Mutating a minibinder against a bacterial DUF2922 protein

The target is a bacterial DUF2922 domain-containing protein, and its sequence here may be just one domain: MASYLEMLFRNQADQLVTISVIDPRPDITPGDVEAVMDTIIAQNIFTSPGGDLVAKVQARVIERTYTWYNMS

The starting design is a helical minibinder of 90 residues: DLEGLSFREFARRARERYRRLAETGEEDAASAWDAFLRFLGGSRILRRIYANSDPEDRRSLVELLRAYRALSASFPADLDEALDELAAEQ

Predicted starting complex, target first:
């Protein structure tokens, strides 16, 4: 099972930009995520073709699971 | 030479590297944090960058790494130990 957290931002050109965390902790809260997104904007280390990240939009955790069918 | 950088200079270089990757379409959303941590290298470089930084940038560096650690189950162990020590100094 693979999972990742996607944090979605707007850049200076008003385009959506996603920053992801692989293997997110199972105990994170929405508040934890919001605080990190604020830090990312303030530190301005991550950027995009359309400029710096300037606003938070949303966040989501994505889990990928597989159902295998035996064909032999 | 990463050992001579302050956090401000390190962050600027990390930002430029990430921008170049995004422009070429080589950007992977997960790679932003991975690029930062790989560019940082390990606890020895982290401690040097911290030592080269003024108090405000020291707090910013610690805050950034704590933010990543708060979200990730696989934060590097050697960085984890160094981060605890540096945060305690504040």
């Amino acid at each position: 099972m693979a999972s990742y957290l996607e944090m979605l931002f707007r850049n200076q050109a008003d385009q959506l930009v996603t920053i992801s965390v692989i293997d997110p902790r199972p105990d994170i809260t929405p508040g934890d995520v919001e605080a990190v997104m604020d830090t990312i904007i303030a530190q301005n280390i991550f950027t995009s073709p359309g400029g710096d990240l300037v606003a938070k939009v949303q966040a989501r955790v994505i889990e990928r699971t597989y159902t295998w069918y035996n064909m032999s | 030479d990463l050992e001579g950088l302050s956090f401000r200079e390190f962050a600027r270089r990390a930002r430029e590297r990430y921008r170049r990757l995004a422009e070429t379409g080589e950007e992977d959303a997960a790679s932003a944090w991975d690029a930062f941590l790989r560019f940082l290298g390990g606890s020895r470089i982290l401690r040097r960058i911290y030592a080269n930084s003024d108090p405000e940038d020291r707090r910013s560096l610690v805050e950034l790494l704590r933010a990543y650690r708060a979200l990730s189950a696989s934060f590097p162990a050697d960085l984890d130990e160094a981060l605890d020590e540096l945060a305690a100094e504040q």

The target's site includes strands carrying Leu5, Met7 and Val17 to Ile22, a helical face with Val36, Thr39 and Gln43, and loops around Arg25 and Phe46. All structures and outcomes here are computed predictions, untested by experiment. Each mutant is made from the best binder so far, called the working design.

Which is predicted to bind more strongly, the starting design or a mutant with R19L, E23R and A30S? In helix 1, Arg19 rests on target Thr47 and Glu23 grazes target Pro49, while loop residue Ala30 brushes target Ser20 and Ile22.

Result: Neither; they are predicted to be about equivalent. Leu19 meets target Thr47 and Ser48, and Arg23 lies against target Pro49, with no apparent net benefit. The starting design stays.

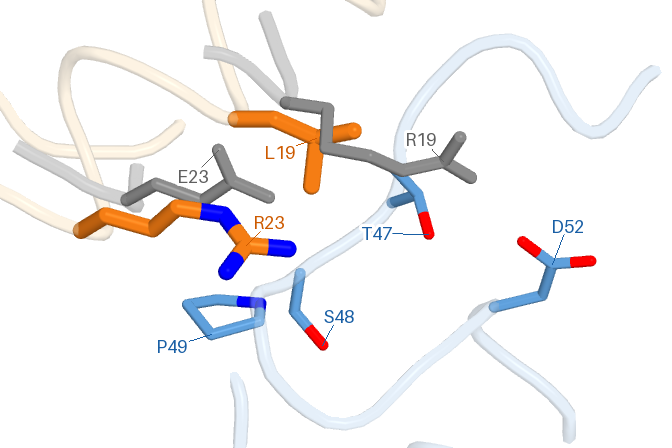
R19L and E23R near target Thr47, Ser48 and Pro49, with old side chains gray, new ones orange and target residues blue. Only one of the repeated predictions is pictured each time, with dashes for its possible hydrogen bonds; a bond that most other predictions lack is treated as absent in the text.

Should we expect A22F, A32L and W33L to leave binding intact, or change it? Ala22 grazes target Pro49. In helix 2, Ala32 contacts target Ile19 and Phe46, and Trp33 covers target Val21, Ile40 and Phe46.

Result: Predicted binding changes for the worse. Phe22 finds no steady partner, Leu32 keeps only target Phe46, and Leu33 meets target Ile19 and Phe46. Leucine may be too small to replace the tryptophan ring, though its effect is not isolated.

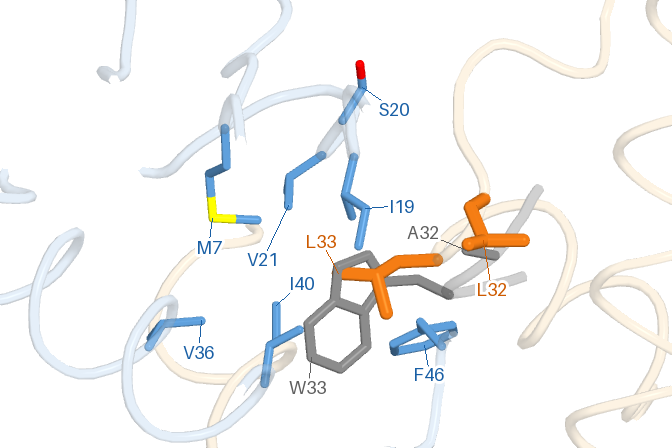
W33L and A32L beside target Ile19, Val21, Ile40 and Phe46.

Do Y18N, W33F and A73S reduce predicted affinity? Tyr18 lies on target Ile19, Phe46 and Thr47, Trp33 on the neighboring hydrophobic patch, and loop residue Ala73 pairs its backbone with target Asp23.

Result: No, predicted affinity seems steady, and the mutant is set aside. Asn18 makes little contact, but Phe33 spans the patch, including target Met7 and Val36, and Ser73 adds a hydrogen bond to the backbone of target Asp23. Gains and losses may cancel.

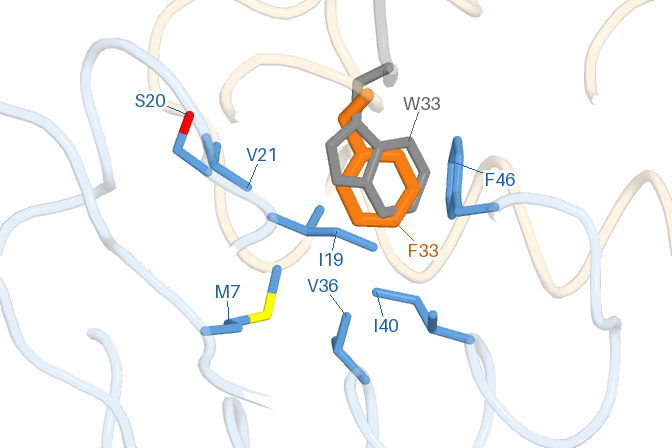
W33F among target Met7, Val21, Val36, Ile40 and Phe46.

Would A30S, D57E and L64V be a step backward? Ala30 skims the target strand. In helix 4, Asp57 has no steady contact and Leu64 leans on target Ile45.

Result: No, a predicted step forward, and this becomes the working design. Ser30 settles against target Ile22, Val64 touches target Gln43 and Ile45, and Glu57 stays free. The shorter valine may seat the helix better, but the mutations share the credit.

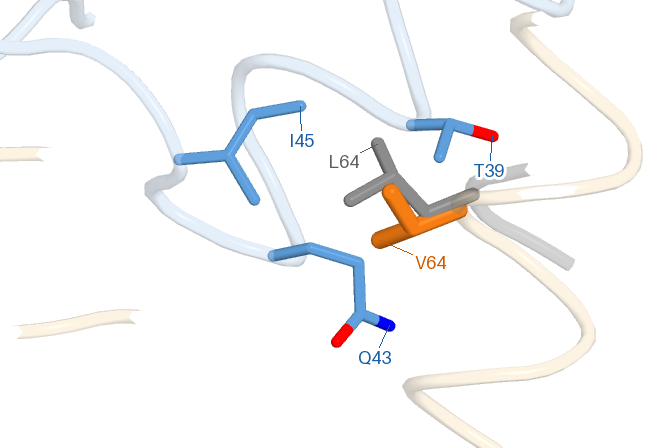
L64V beside target Thr39, Gln43 and Ile45.

How does a mutant with E23F, W33N and S72Y rank against the working design? Glu23 now contacts target Pro49, Trp33 covers target Met7, Val21 and Val36, and loop residue Ser72 grazes target Asp23 and its neighbors.

Result: The working design is predicted to bind far more strongly. The mutant cannot be placed reliably, so its contacts are unknown. Putting a small, polar asparagine against the hydrophobic patch is a plausible cause.

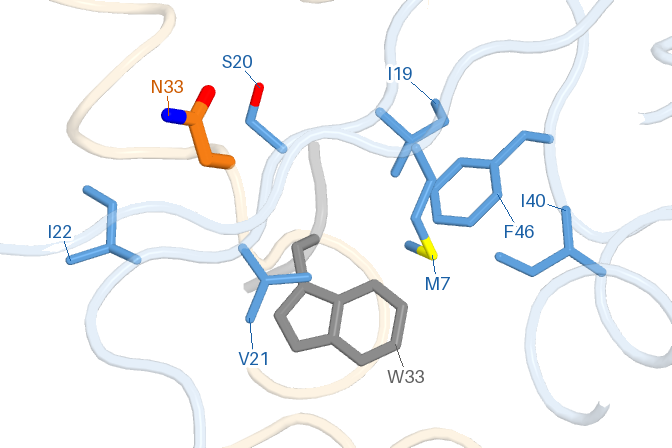
W33N laid onto the earlier design's pose, near target Met7, Val21 and Phe46.

Will E63R, A67M and L71P, all in helix 4, preserve modelled binding or alter it? Glu63 hydrogen-bonds to target Thr39 and Gln43, and Ala67 sits against target Val36 and Thr39. Leu71 nestles among target Leu5, Met7, Val21, Val33 and Val36, its backbone bonded to target Arg25.

Result: Modelled binding becomes far worse. The binder shifts, Arg63 keeps the bond to target Thr39, Met67 takes over the one to target Arg25, and Pro71 disengages. Proline may distort the helix, and methionine may crowd the interface.

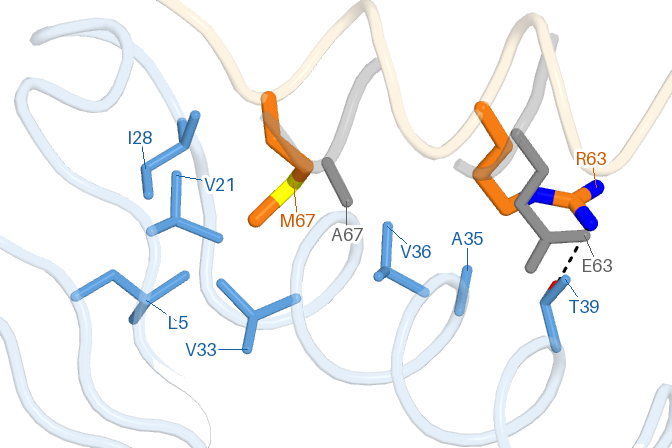
A67M and E63R near target Val33, Val36 and Thr39, with the old binder laid onto the new pose.

Are S60A, A70K and L71A expected to weaken binding? In helix 4, Ser60 hydrogen-bonds to target Gln43, Ala70 brushes target Arg25, Ile28 and Val36, and Leu71 fills its hydrophobic pocket.

Result: No, computed binding holds about level, and the working design stays. Ala60 loses its bond, while Ala71 retains only target Val21 and the backbone bond to target Arg25. Lys70 reaches target Asp32 and Val36, perhaps compensating.

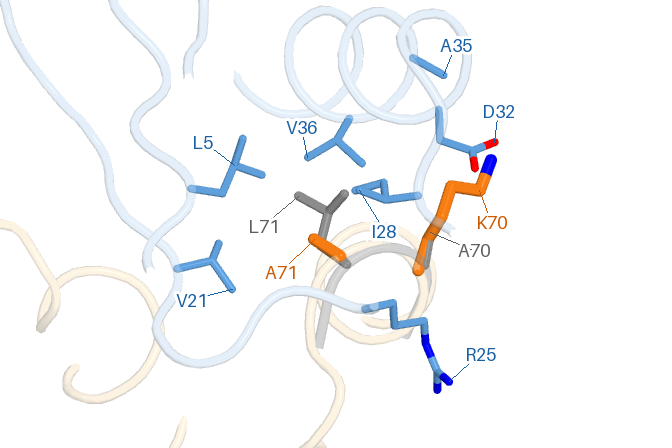
L71A and A70K near target Val21, Arg25, Asp32 and Val36.

Would A29S, A67L and R69Q set the binder back? Loop residue Ala29 grazes target Ser20 and Val21, Ala67 faces target Val36 and Thr39, and Arg69 brushes target Arg25.

Result: Yes, predicted binding worsens greatly. Ser29 has no steady contact, while Leu67 and Gln69 keep the old partners. Elsewhere, Arg15 loses a hydrogen bond to target Asn44. The contacts explain little, but leucine may be too bulky where the helices meet.

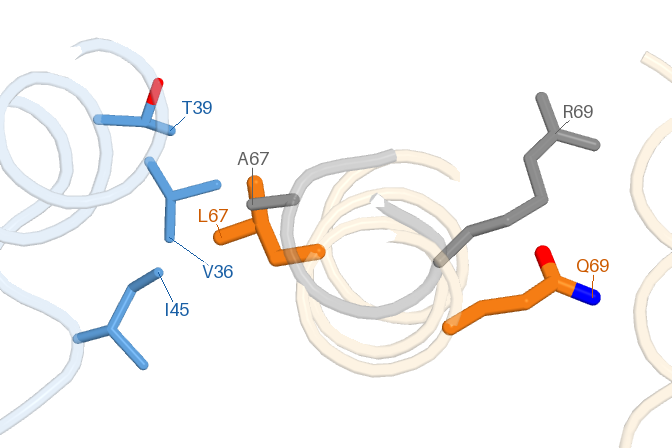
A67L and R69Q, shown with target Val36, Thr39 and Ile45.

Which is predicted to be the stronger binder, the working design or its A32G, L71I and A73P mutant? Ala32 lightly touches target Phe46, Leu71 occupies its pocket, and Ala73 shares a backbone hydrogen bond with target Asp23.

Result: The working design, by prediction. Ile71 misses target Leu5, Met7 and Val33. Pro73 meets target Pro24 and Arg25 but loses the backbone bond, plausibly because proline has no amide hydrogen. Gly32 may also loosen helix 2.

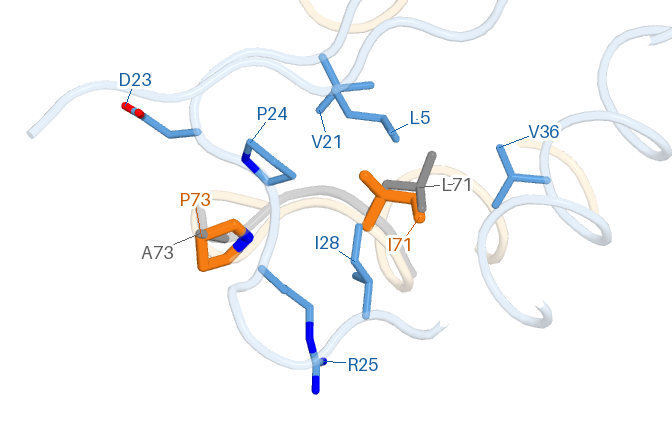
L71I and A73P near target Leu5, Asp23, Pro24 and Arg25.

Should A11V, A70L and A73S leave computed binding as it is, or change it? Ala11 in helix 1 has no steady partner, Ala70 only skims the target, and Ala73 pairs with target Asp23.

Result: Predicted binding changes for the better, and all three are carried forward. Val11 reaches target Ile45, Leu70 lies against target Asp32, and Ser73 adds a bond to the backbone of target Asp23. Extra packing probably contributes, since the earlier mutant containing A73S only breaks even.

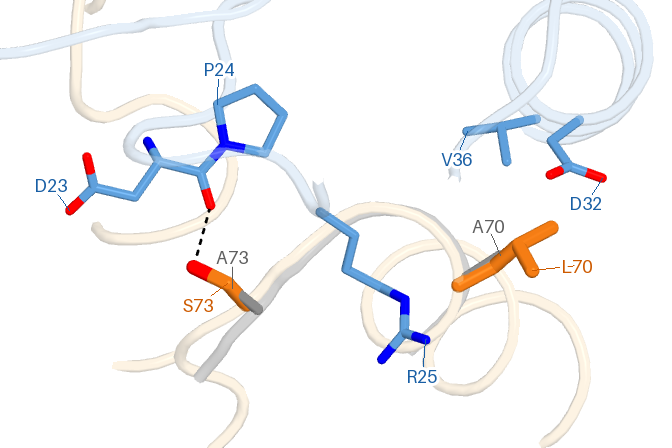
A73S and A70L beside target Asp23, Arg25 and Asp32.

Do R19L, A22I, D34E and S74N lower the predicted affinity? Arg19 lies along target Thr47 to Pro49, Ala22 touches target Pro49, Asp34 in helix 2 grazes target Ile22, and loop residue Ser74 has no steady contact.

Result: No, predicted affinity rises, and this becomes the working design. Leu19 and Ile22 of the binder keep the old partners, Glu34 hydrogen-bonds to the backbone of target Ile22, and Asn74 brushes target Asp23. Glutamate's longer reach and a more hydrophobic cover for the target loop may outweigh the packing that binder Tyr18 loses.

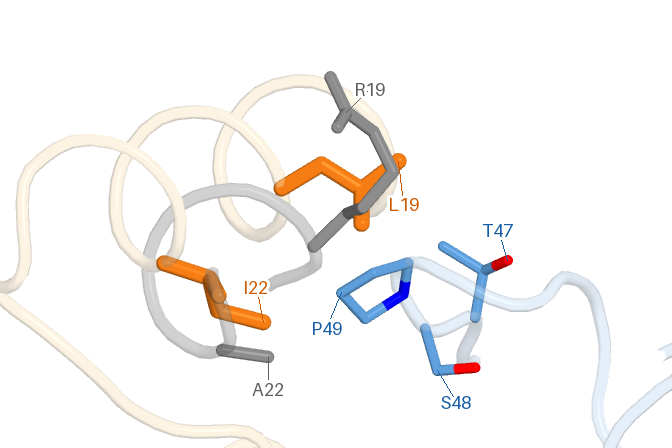
R19L and A22I against target Thr47, Ser48 and Pro49.

Would R8A, W33F and G42S be a step backward? Arg8 in helix 1 and loop residue Gly42 lack steady contacts, while Trp33 spans target Met7, Ile19, Val21, Val36, Ile40 and Phe46.

Result: Yes, modelled binding worsens. Ala8 and Ser42 remain unengaged, and Phe33 misses target Ile19. The smaller ring, tolerated in an earlier combination, may fit less well here, or the other mutations may affect the fold.

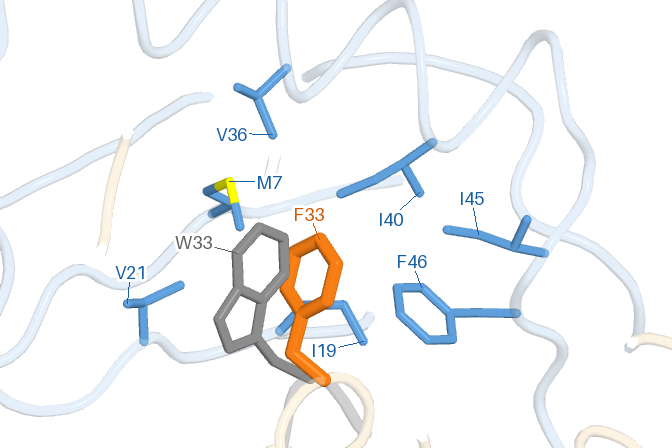
W33F among target Met7, Ile19, Val21, Val36 and Phe46.

Which is expected to bind more tightly, the working design or a mutant with R8A, W33F and E63R? Arg8 is free, Trp33 covers its patch, and Glu63 bonds to target Thr39 and Gln43.

Result: The working design is predicted to be tighter. Phe33 misses target Val21 and Val36, and Arg63 touches target Thr39 without either hydrogen bond. Both losses could matter.

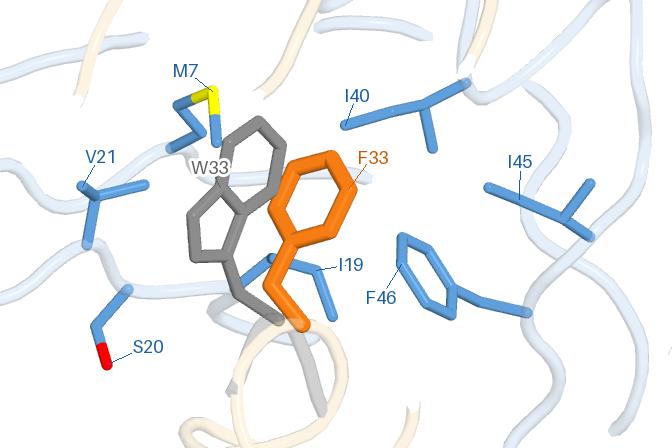
W33F beside target Ile19, Val21, Ile40 and Phe46.

Can we expect binding to stay the same with A29T, E34W and A67F? Ala29 skims target Val17 to Ile19, Glu34 bonds to target Ile22, and Ala67 rests on target Val36.

Result: No, predicted binding becomes much worse. Thr29 remains peripheral, and Trp34 keeps its contact but not the bond. Phe67 presses on target Val36 and Thr39, and binder Glu63 loses its bond to the latter, again suggesting crowding.

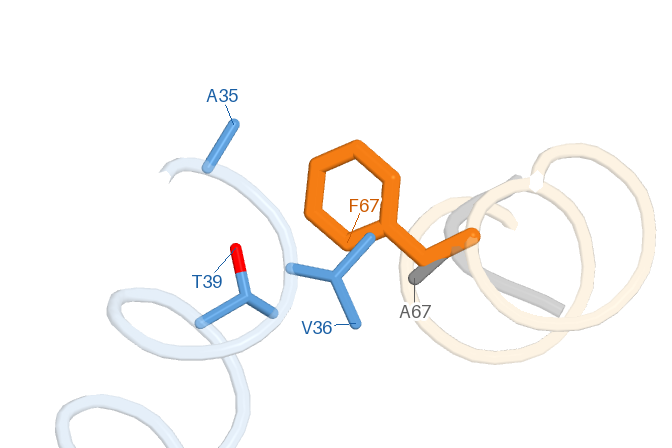
A67F against target Ala35, Val36 and Thr39.

Do A32G, E63L, R69E and L71Y reduce computed affinity? Ala32 contacts target Phe46, Glu63 bonds to the target helix, Arg69 grazes target Arg25, and Leu71 sits in its pocket.

Result: Yes, computed affinity falls sharply. Gly32 makes little contact, Leu63 loses the hydrogen bonds, and Glu69 stays marginal. Tyr71 bonds to the backbone of target Asp32 and Val33 but leaves target Leu5 and Met7, so it may fit the pocket poorly.

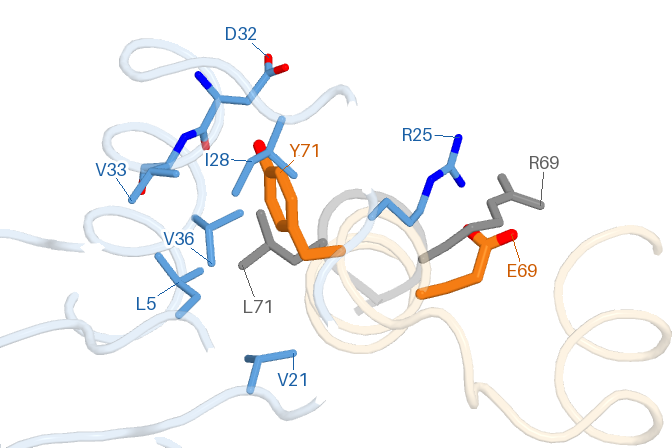
L71Y and R69E near target Leu5, Arg25, Asp32 and Val33.

Would the binder lose ground with W33F, E34D and E63A? Trp33 covers the hydrophobic patch, Glu34 bonds to target Ile22, and Glu63 to target Thr39 and Gln43.

Result: Yes, predicted binding weakens. Phe33 misses target Val36, while Asp34 and Ala63 only graze their partners. Aspartate seems too short to bond here, and alanine has no polar side chain to offer.

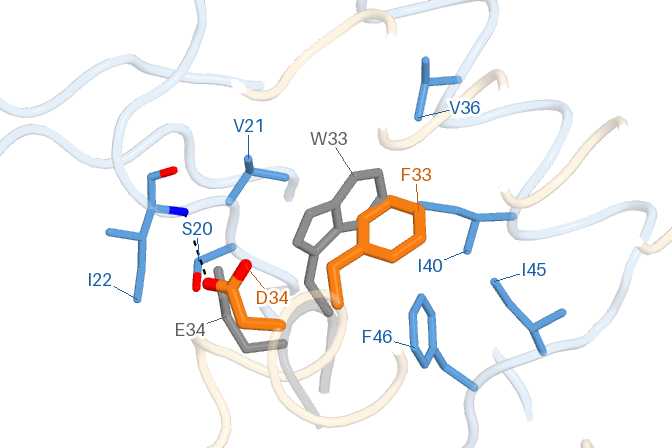
W33F and E34D near target Val21, Ile22, Val36 and Phe46.

How does a mutant with W33H, E34K, L70F and L71F compare with the working design? Trp33 and Glu34 hold the patch and strand, Leu70 contacts target Asp32, and Leu71 fills the pocket.

Result: The working design is predicted to be far stronger. His33 retains only target Val21, Lys34 loses the strand bond, and Phe71 misses target Met7. Phe70 gains contact with target Arg25 and Ile28, apparently too little to offset the uncovered patch.

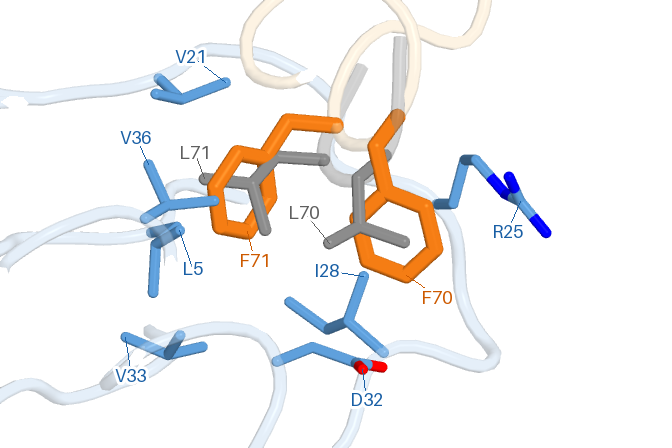
L71F and L70F beside target Leu5, Arg25, Ile28 and Asp32.

Should we expect A29W, W33S, S60H and S72Q to leave binding intact, or change it? Ala29 and Ser72 only skim the target, Trp33 covers the patch, and Ser60 bonds to target Gln43.

Result: Predicted binding changes greatly for the worse. His60 keeps its bond and Gln72 stays marginal, but Trp29 finds no steady partner and Ser33 scarcely reaches the target. Losing the large ring at binder position 33 is the likeliest cause.

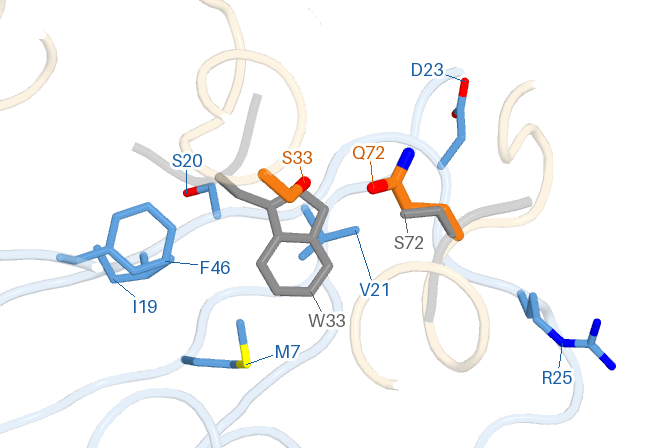
W33S and S72Q near target Val21, Asp23, Arg25 and Phe46.

The best design carries A11V, R19L, A22I, A30S, D34E, D57E, L64V, A70L, A73S and S74N. It has a confidently modelled interface and is predicted to bind far better than the start: DLEGLSFREFVRRARERYLRLIETGEEDASSAWEAFLRFLGGSRILRRIYANSDPEERRSLVEVLRAYRLLSSNFPADLDEALDELAAEQ

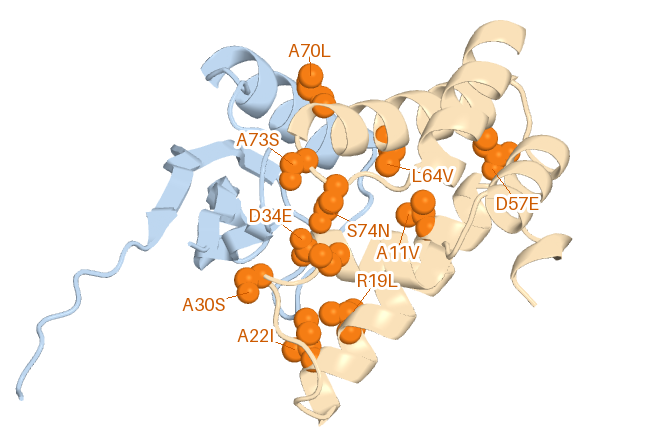
The final complex, with the target pale blue, the binder pale orange and side chains that differ from the start as orange spheres.

The predictions favor a large aromatic at binder position 33, preferably tryptophan, over target Met7, Val21 and Phe46. They also favor a small Ala67 against target Val36, and Leu71 in the pocket by target Leu5, although alanine there is tolerated alongside S60A and A70K. The improved binders add aliphatic side chains at positions 11, 19, 22 and 70 and use valine at 64, though no gain is traced to a single mutation.

Around this core, the favored polar contacts are Arg15 with target Asn44 and Asp52, Glu34 with the backbone of target Ile22, Glu63 with target Thr39 and Gln43, and Ser73 with target Asp23. The backbone of binder Ser30 also pairs with the target strand. Judging from mutations made in groups, the predictions argue against small or polar residues at binder position 33, bulk at 67, proline or aromatics at 71, glycine at 32, proline at 73, and giving up the glutamates at 34 and 63.